Client: What is the target, and where does the binder sit on it?

Consultant: It is a cyclic nucleotide-binding domain-containing protein from Cyanophyceae, possibly just one domain of it. The site spans a helix, the loop after it and nearby strands, mixing hydrophobic patches with charged side chains.

Client: The target sequence is: MGELQPKKSSPKSQSNWTLRDLLRRVTYFETCTDLELRRLIEYGYRQLFPVGQIVCQENDPGDSFYIILNGSVEVFSQRTEKYIATLHAGEFFGEMSLLLGVPRSATVRTLEDSILFVVSHNDLQQLLVEHQELADDIAQKLSERQQALRNLGLLDDGAFEETPFIRIRKQIQTLFGI

I start from this 77-residue minibinder: MTKEEFRERFFDVLERASRGEPISASDLGLGPDDEVVFLDASGGLRHESAREFMKILARNVPYYAFEFLQAEAERSR

This is the structural model for those sequences.
């Protein structure tokens, strides 16, 4: 039997990744063990979104995070009437509302029938109860993000006496009870 | 330049880059050798010249566009 060779194809490396691989590529989940990612996959669910469906509405409260398994979405701001980006399979969105409890920053709409993996507040809460070090890891990465955004001028100085890490860790404790 | 002026320029740069239009450090009021500290798309903290940052920005527009909008949401509480 001759050696099997893979067919050459267009660059679309995301189509070859497992859902576990996609979750680990999300910065906030990179320290999860394989067992913890498996738990998150068990807690979350796949959902079909028909073409033209609004997945996230700008300024709505949001409590879910999404990975695109198949299909594509567009991101646009209704406030500024501007297109922002198109996201494809393997990409994700919605994590800041889940992690920080902030309103949705943009509207996300499907461009075609799409299958998304959904992680809700309750799903992440279950994981964090079992892996409390993950909450500290998430807070550290969010604090580094906040400092970088402040250095760029994209976040204002708040009237805060606490460090970004302490403030963010308290937000996570409030949001998830841990 | 005011913080609001800078943010308007940043958003404009993202729109132009999304359409494939050229962008440069001067569009943000930066010299090409000014140091910029930022997170790359993988979450790593980086220190680069503004010249290099603009190249990274242009290759990662969706990531930075989302970060810009998220920062706006965080500012408004």
């Amino acid at each position: 039997m001759g050696e099997l060779q893979p067919k050459k194809s267009s660059p679309k490396s995301q189509s070859n990744w497992t859902l576990r691989d996609l979750l680990r590529r999300v910065t906030y989940f990179e320290t999860c063990t394989d067992l913890e990612l498996r738990r998150l996959i068990e807690y979350g669910y796949r959902q079909l979104f028909p073409v033209g469906q609004i997945v996230c509405q700008e300024n709505d409260p949001g409590d879910s995070f999404y990975i695109i398994l198949n299909g594509s979405v567009e991101v646009f701001s209704q406030r500024t009437e501007k297109y922002i980006a198109t996201l494809h399979a393997g990409e994700f969105f919605g994590e800041m509302s889940l992690l920080l409890g902030v309103p949705r920053s943009a509207t996300v709409r499907t461009l075609e029938d799409s299958i998304l993996f959904v992680v809700s507040h309750n799903d992440l809460q279950q994981l964090l109860v079992e892996h409390q070090e993950l909450a500290d890891d998430i807070a550290q990465k969010l604090s580094e993000r906040q400092q970088a955004l402040r250095n760029l001028g994209l976040l204002d100085d708040g009237a805060f006496e606490e460090t970004p890490f302490i403030r963010i860790r308290k937000q996570i404790q409030t949001l998830f009870g841990i | 330049m005011t913080k609001e002026e800078f943010r308007e320029r940043f958003f404009d740069v993202l729109e132009r880059a999304s359409r494939g239009e050229p962008i440069s450090a001067s569009d943000l009021g930066l010299g090409p050798d000014d140091e910029v500290v930022f997170l790359d798309a993988s979450g790593g903290l980086r220190h680069e010249s503004a010249r290099e940052f603009m190249k990274i920005l242009a290759r990662n527009v969706p990531y930075y566009a989302f970060e810009f909008l998220q920062a706006e949401a965080e500012r408004s509480r």

Consultant: All the structures and binding effects here are computed, not measured.

Client: If the binder adopts F38M+Q70S, is that worth keeping?

Consultant: No, predicted binding declines sharply. Q70, in the binder's third helix, lies against target M96 and hydrogen-bonds to S105, while binder F38 only grazes A148. Serine may be too short to do glutamine's job, but the mutant has no reliable placement, and either substitution could be responsible.

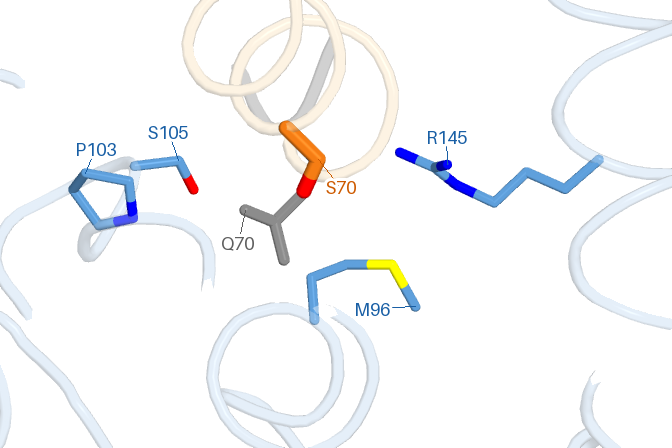
Q70S near target M96, S105 and R145, with the old side chain gray, the new one orange and target residues blue. Dashes in these pictures mark polar contacts in a single prediction; a bond that most other predictions lack is treated as absent in the text.

Client: If the binder carries E67D+E72N, does binding get stronger?

Consultant: No, it is predicted to weaken greatly, with no dependable binding arrangement. These third-helix glutamates form salt bridges, E67 with target R145 and E72 with target R79. Aspartate shortens the reach and asparagine removes the charge, so both pairings plausibly suffer.

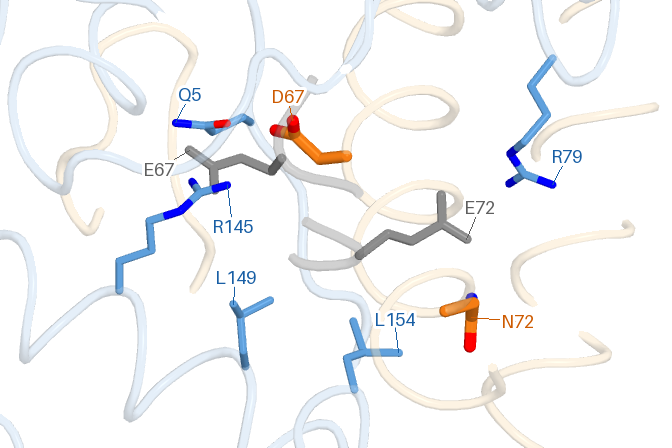
E67D+E72N with target R79 and R145.

Client: How would you rate F38Q+L45V for affinity?

Consultant: Strongly negative, by prediction. Binder F38 and L45, on the first and second strands, only brush target A148, and the mutant's position is uncertain. Such light contacts hardly explain the drop; a polar glutamine and a smaller valine might instead disturb the binder's own packing.

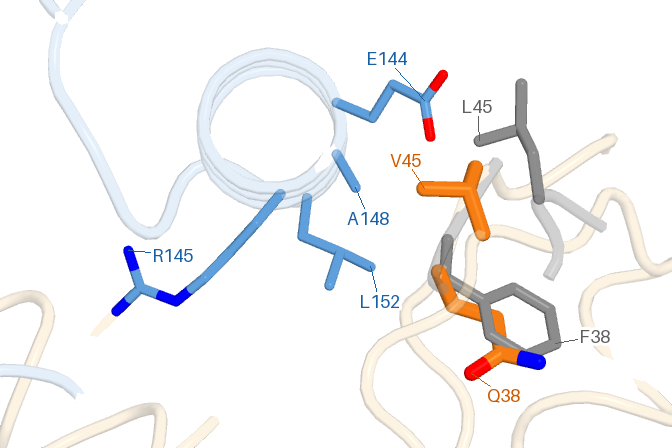
F38Q+L45V near target E144, R145, A148 and L152.

Client: Would ordering F66Y+F68G give me a better binder?

Consultant: No, expect a much worse one, with no convincing fit. In the binder's third helix, F66 rests against target V75 and F68 against L154. Tyrosine brings a hydroxyl to a hydrophobic contact, while glycine removes a ring and tends to destabilize helices. Either could hurt.

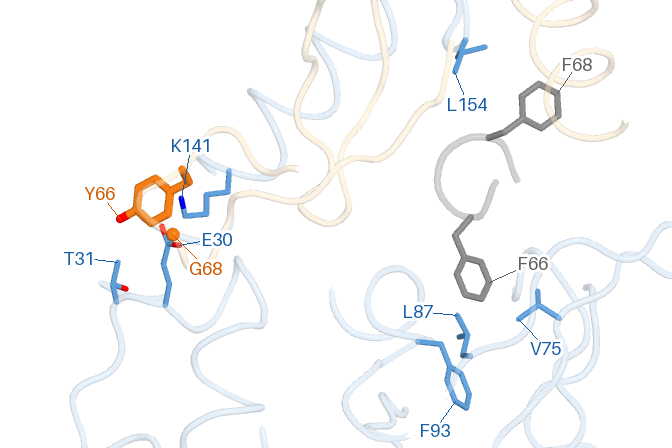
F66Y+F68G laid onto the earlier design's pose, with target V75, L87, F93 and L154.

Client: Which binds more tightly, E15A+L39Q or the best design so far?

Consultant: The best design so far, still the starting one, by a wide predicted margin. Binder E15, in the first helix, leans on target K82, and L39, on the first strand, on R145. The mutant cannot be placed reliably. Losing an acid beside a lysine, or a hydrophobic partner for arginine's long stem, may be why.

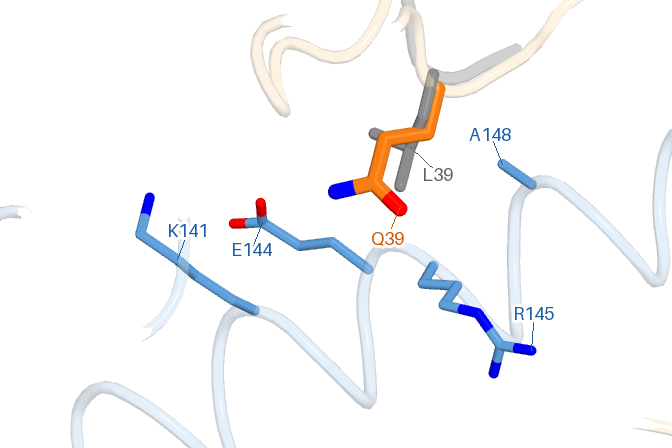
L39Q laid onto the earlier design's pose, near target K141, E144, R145 and A148.

Client: Would R7I+R75M be worth adopting?

Consultant: No, modelled binding falls steeply and no trustworthy complex emerges. Binder R7 hydrogen-bonds to the target's G153 backbone and forms a salt bridge with D156. Binder R75 hydrogen-bonds to the L154 backbone and touches L155. Neither hydrophobic replacement can donate those bonds, which probably loosens the hold on this loop.

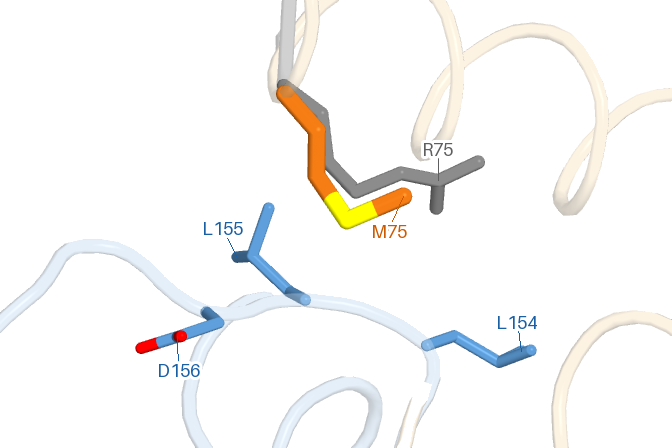
R75M beside target L154, L155 and D156.

Client: Does the binder hold on more strongly with F11W+Y63F?

Consultant: Yes, it is predicted to, and this becomes the best design so far. In the first helix, F11 only skims target T80, whereas the larger W11 settles against it. Binder position 63 has no lasting target contact with either ring, and binder L45 gains contact with E144. Tryptophan may fill spare room, though its effect cannot be separated from Y63F.

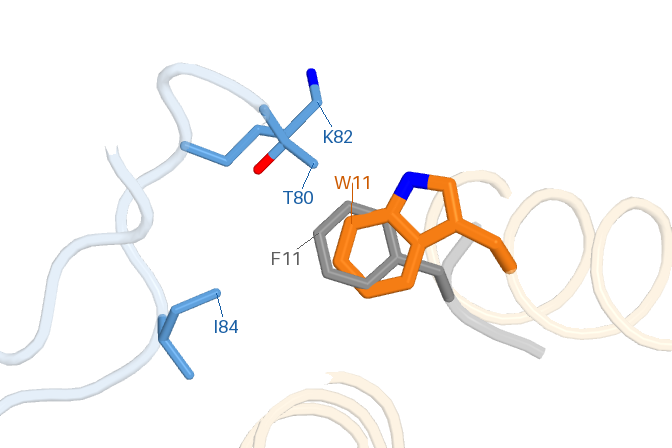
F11W with target T80, K82 and I84.

Client: Is F6K+L30F positive, negative or null for affinity?

Consultant: Positive in the predictions, so both substitutions carry forward too. Binder F6 lies against target L152 and G153, contacts that K6 gives up. In a binder loop, L30 has no regular target partner, while F30 brushes N151. Binder V37 also gains packing and a backbone hydrogen bond with N151. That strand contact may outweigh the lost ring, but which substitution encourages it is unclear.

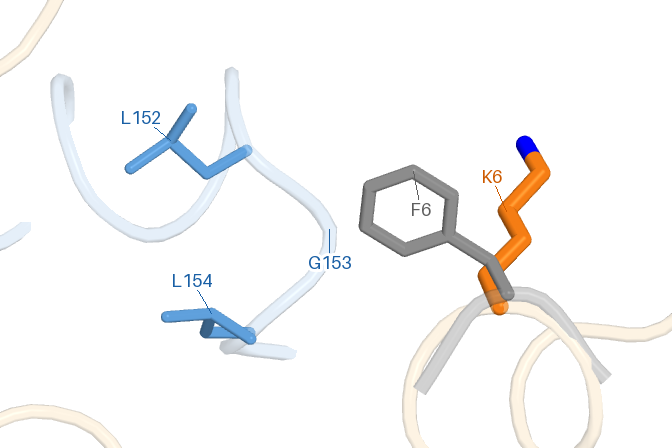
F6K near target L152, G153 and L154.

Client: Would I get a better binder by ordering F10H+E74D?

Consultant: No, a far worse one is predicted. Binder E74 touches target V102 and forms a salt bridge with R145; D74 only grazes R145 and L155. H10 keeps F10's contact with target L154, though it is more polar. Binder F66 gains I84, but Q70 and A73 lose their packing with S105, and R7 its bond to G153. Aspartate's shorter reach is a plausible cause, with H10 possibly contributing.

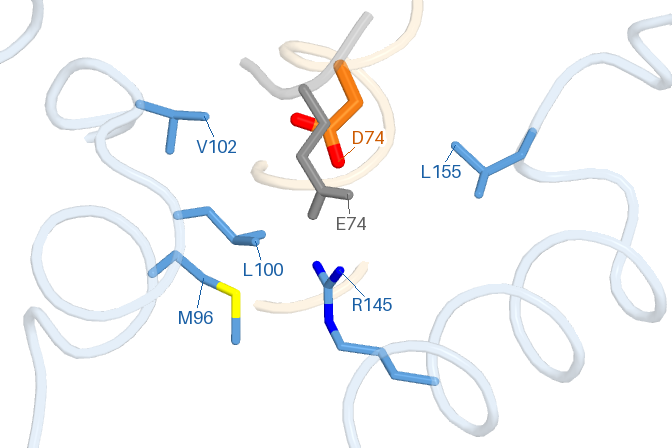
E74D among target M96, L100, V102, R145 and L155.

Client: How does F53V+A73V compare with the best design so far?

Consultant: The best design so far is expected to bind much more tightly. F53, in the binder's second helix, presses against target L152, which V53 scarcely reaches. Binder A73 meets S105, while V73 also meets V102 and P103. The binder shifts, losing V37's packing with N151 and E74's with V102. Valine may be too small at one position and too bulky at the other.

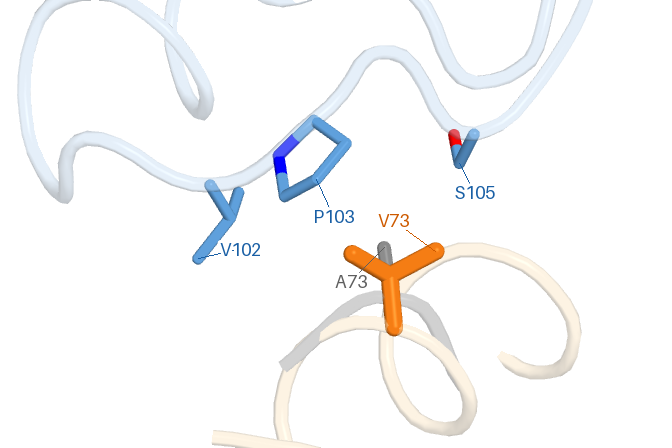
A73V with target V102, P103 and S105.

Client: If I adopt E72K+E74N, should I keep it?

Consultant: No, computed binding drops heavily. Binder K72 puts a positive charge beside target R79, replacing a salt bridge with likely repulsion. N74 loses the bridge to R145 and retains only faint contact with it and V102. Binder R7 and E67 gain some packing, but A73 loses S105 and R77 loses a hydrogen bond to the L100 backbone. Both target arginines appear to prefer acidic partners.

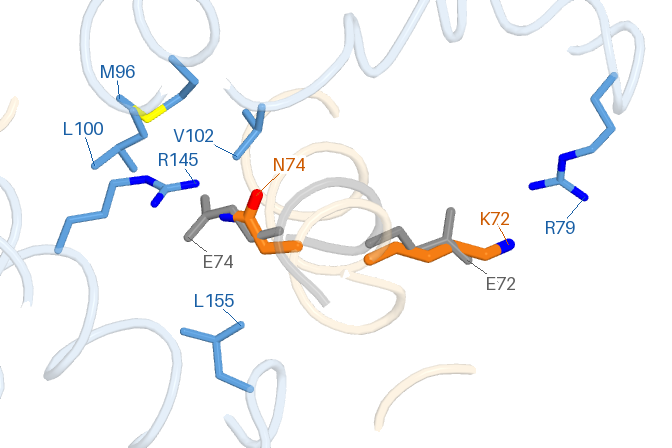
E72K+E74N with target R79, V102 and R145.

Client: Would carrying Q70F+A71V strengthen binding?

Consultant: No, it is predicted to weaken drastically, leaving the binder's placement unresolved. Binder Q70 fits against target M96 and S105, and A71 against L154 and L155. Larger side chains may crowd these spots. Both mutants lacking Q70 fare badly, though each carries another substitution.

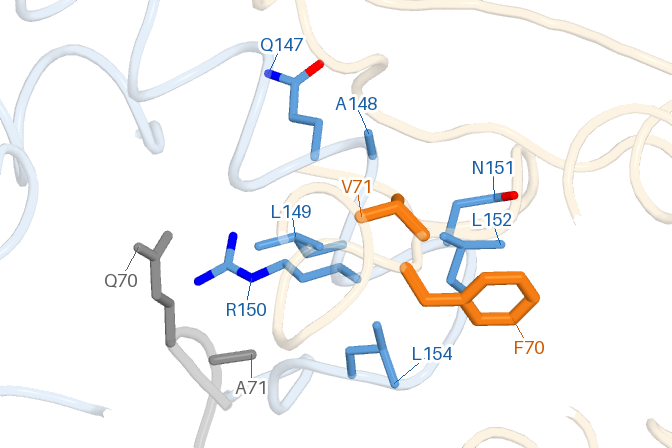
Q70F+A71V laid onto the earlier design's pose, near target A148, L149, L152 and L154.

Client: What is your affinity rating for V36M+F38Y?

Consultant: Negative, according to the prediction. On the binder's first strand, V36 lightly touches target N151 and L152, and M36 keeps only L152. F38 skims A148 and L152, and Y38 keeps only A148. Binder V37 loses its packing with N151, and P62 with A85. The substitutions may unsettle how this strand lies along the target helix.

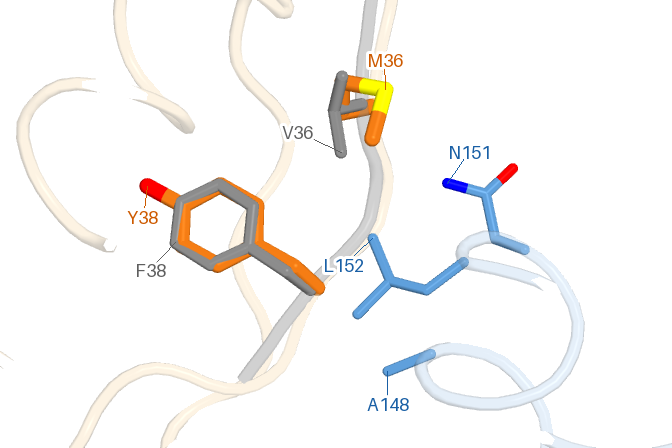
V36M+F38Y beside target A148, N151 and L152.

Client: Would ordering G44A+S76R improve on what I have?

Consultant: Yes, it is predicted to bind better and becomes the best design so far. Binder S76, in the third helix, makes no sustained target contact, but the longer R76 hydrogen-bonds to N59, despite nearing the like-charged R79. Neither G44 nor A44, on the second strand, engages the target consistently. The new bond may explain the gain, though alanine could help the binder's fold.

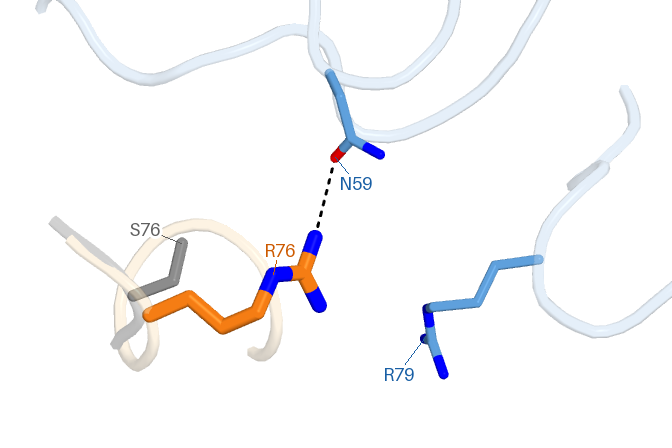
R76, from the S76R substitution, with target N59 and R79.

Client: Between E74A+R75H and the best design so far, which binds more tightly?

Consultant: The best design so far, by a large computed margin. Binder A74 loses E74's salt bridge to target R145 and its contacts with V102 and L155. H75 touches and hydrogen-bonds to D156, replacing R75's bond to the L154 backbone. Binder R7 also loses its bond to G153, and A71 its contact with L155. The new bond apparently cannot cover those losses.

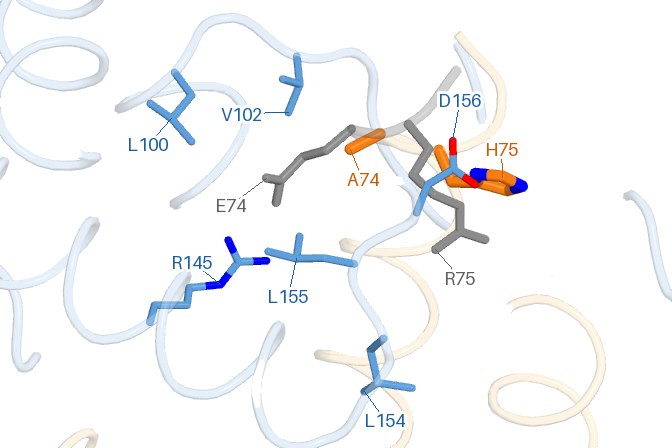
E74A+R75H with target V102, R145, L154, L155 and D156.

Client: Which design is best overall?

Consultant: The one carrying F6K+F11W+L30F+G44A+Y63F+S76R. It is predicted to bind far better than the start, with a confidently modelled interface.

Its sequence is: MTKEEKRERFWDVLERASRGEPISASDLGFGPDDEVVFLDASGALRHESAREFMKILARNVPFYAFEFLQAEAERRR

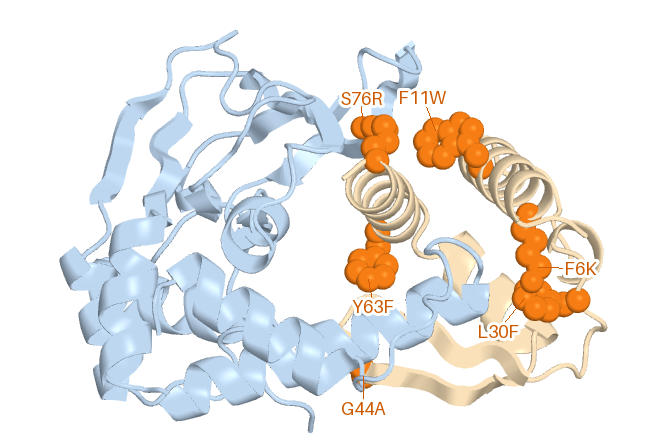
The final complex, with the target pale blue, the binder pale orange and side chains that differ from the start as orange spheres.

Client: So what does this target want from a binder?

Consultant: The predictions favor a third helix with long acids: E67 and E74 for target R145, and E72 for R79. On that helix they also favor F66 against target V75, I84 and L87, F68 against L154, glutamine at 70 by M96 and S105, and small alanines at 71 and 73.

Around that core, they favor binder R7 and R75 bonding to the target's G153 and L154 backbone, and R76 reaching N59. Hydrophobic support comes from binder F10 on L154, W11 on K82 and I84, L39 on R145 and F53 on L152. Binder E15 pairs with K82, and the V37 backbone bonds to N151.

Every mutant changes two residues, so individual preferences remain inferences. Still, the predictions argue against shortening, neutralizing or reversing the third-helix acids, replacing the loop-binding arginines, enlarging the alanines at 71 and 73, or disturbing Q70 and the phenylalanines at 10, 38, 53, 66 and 68.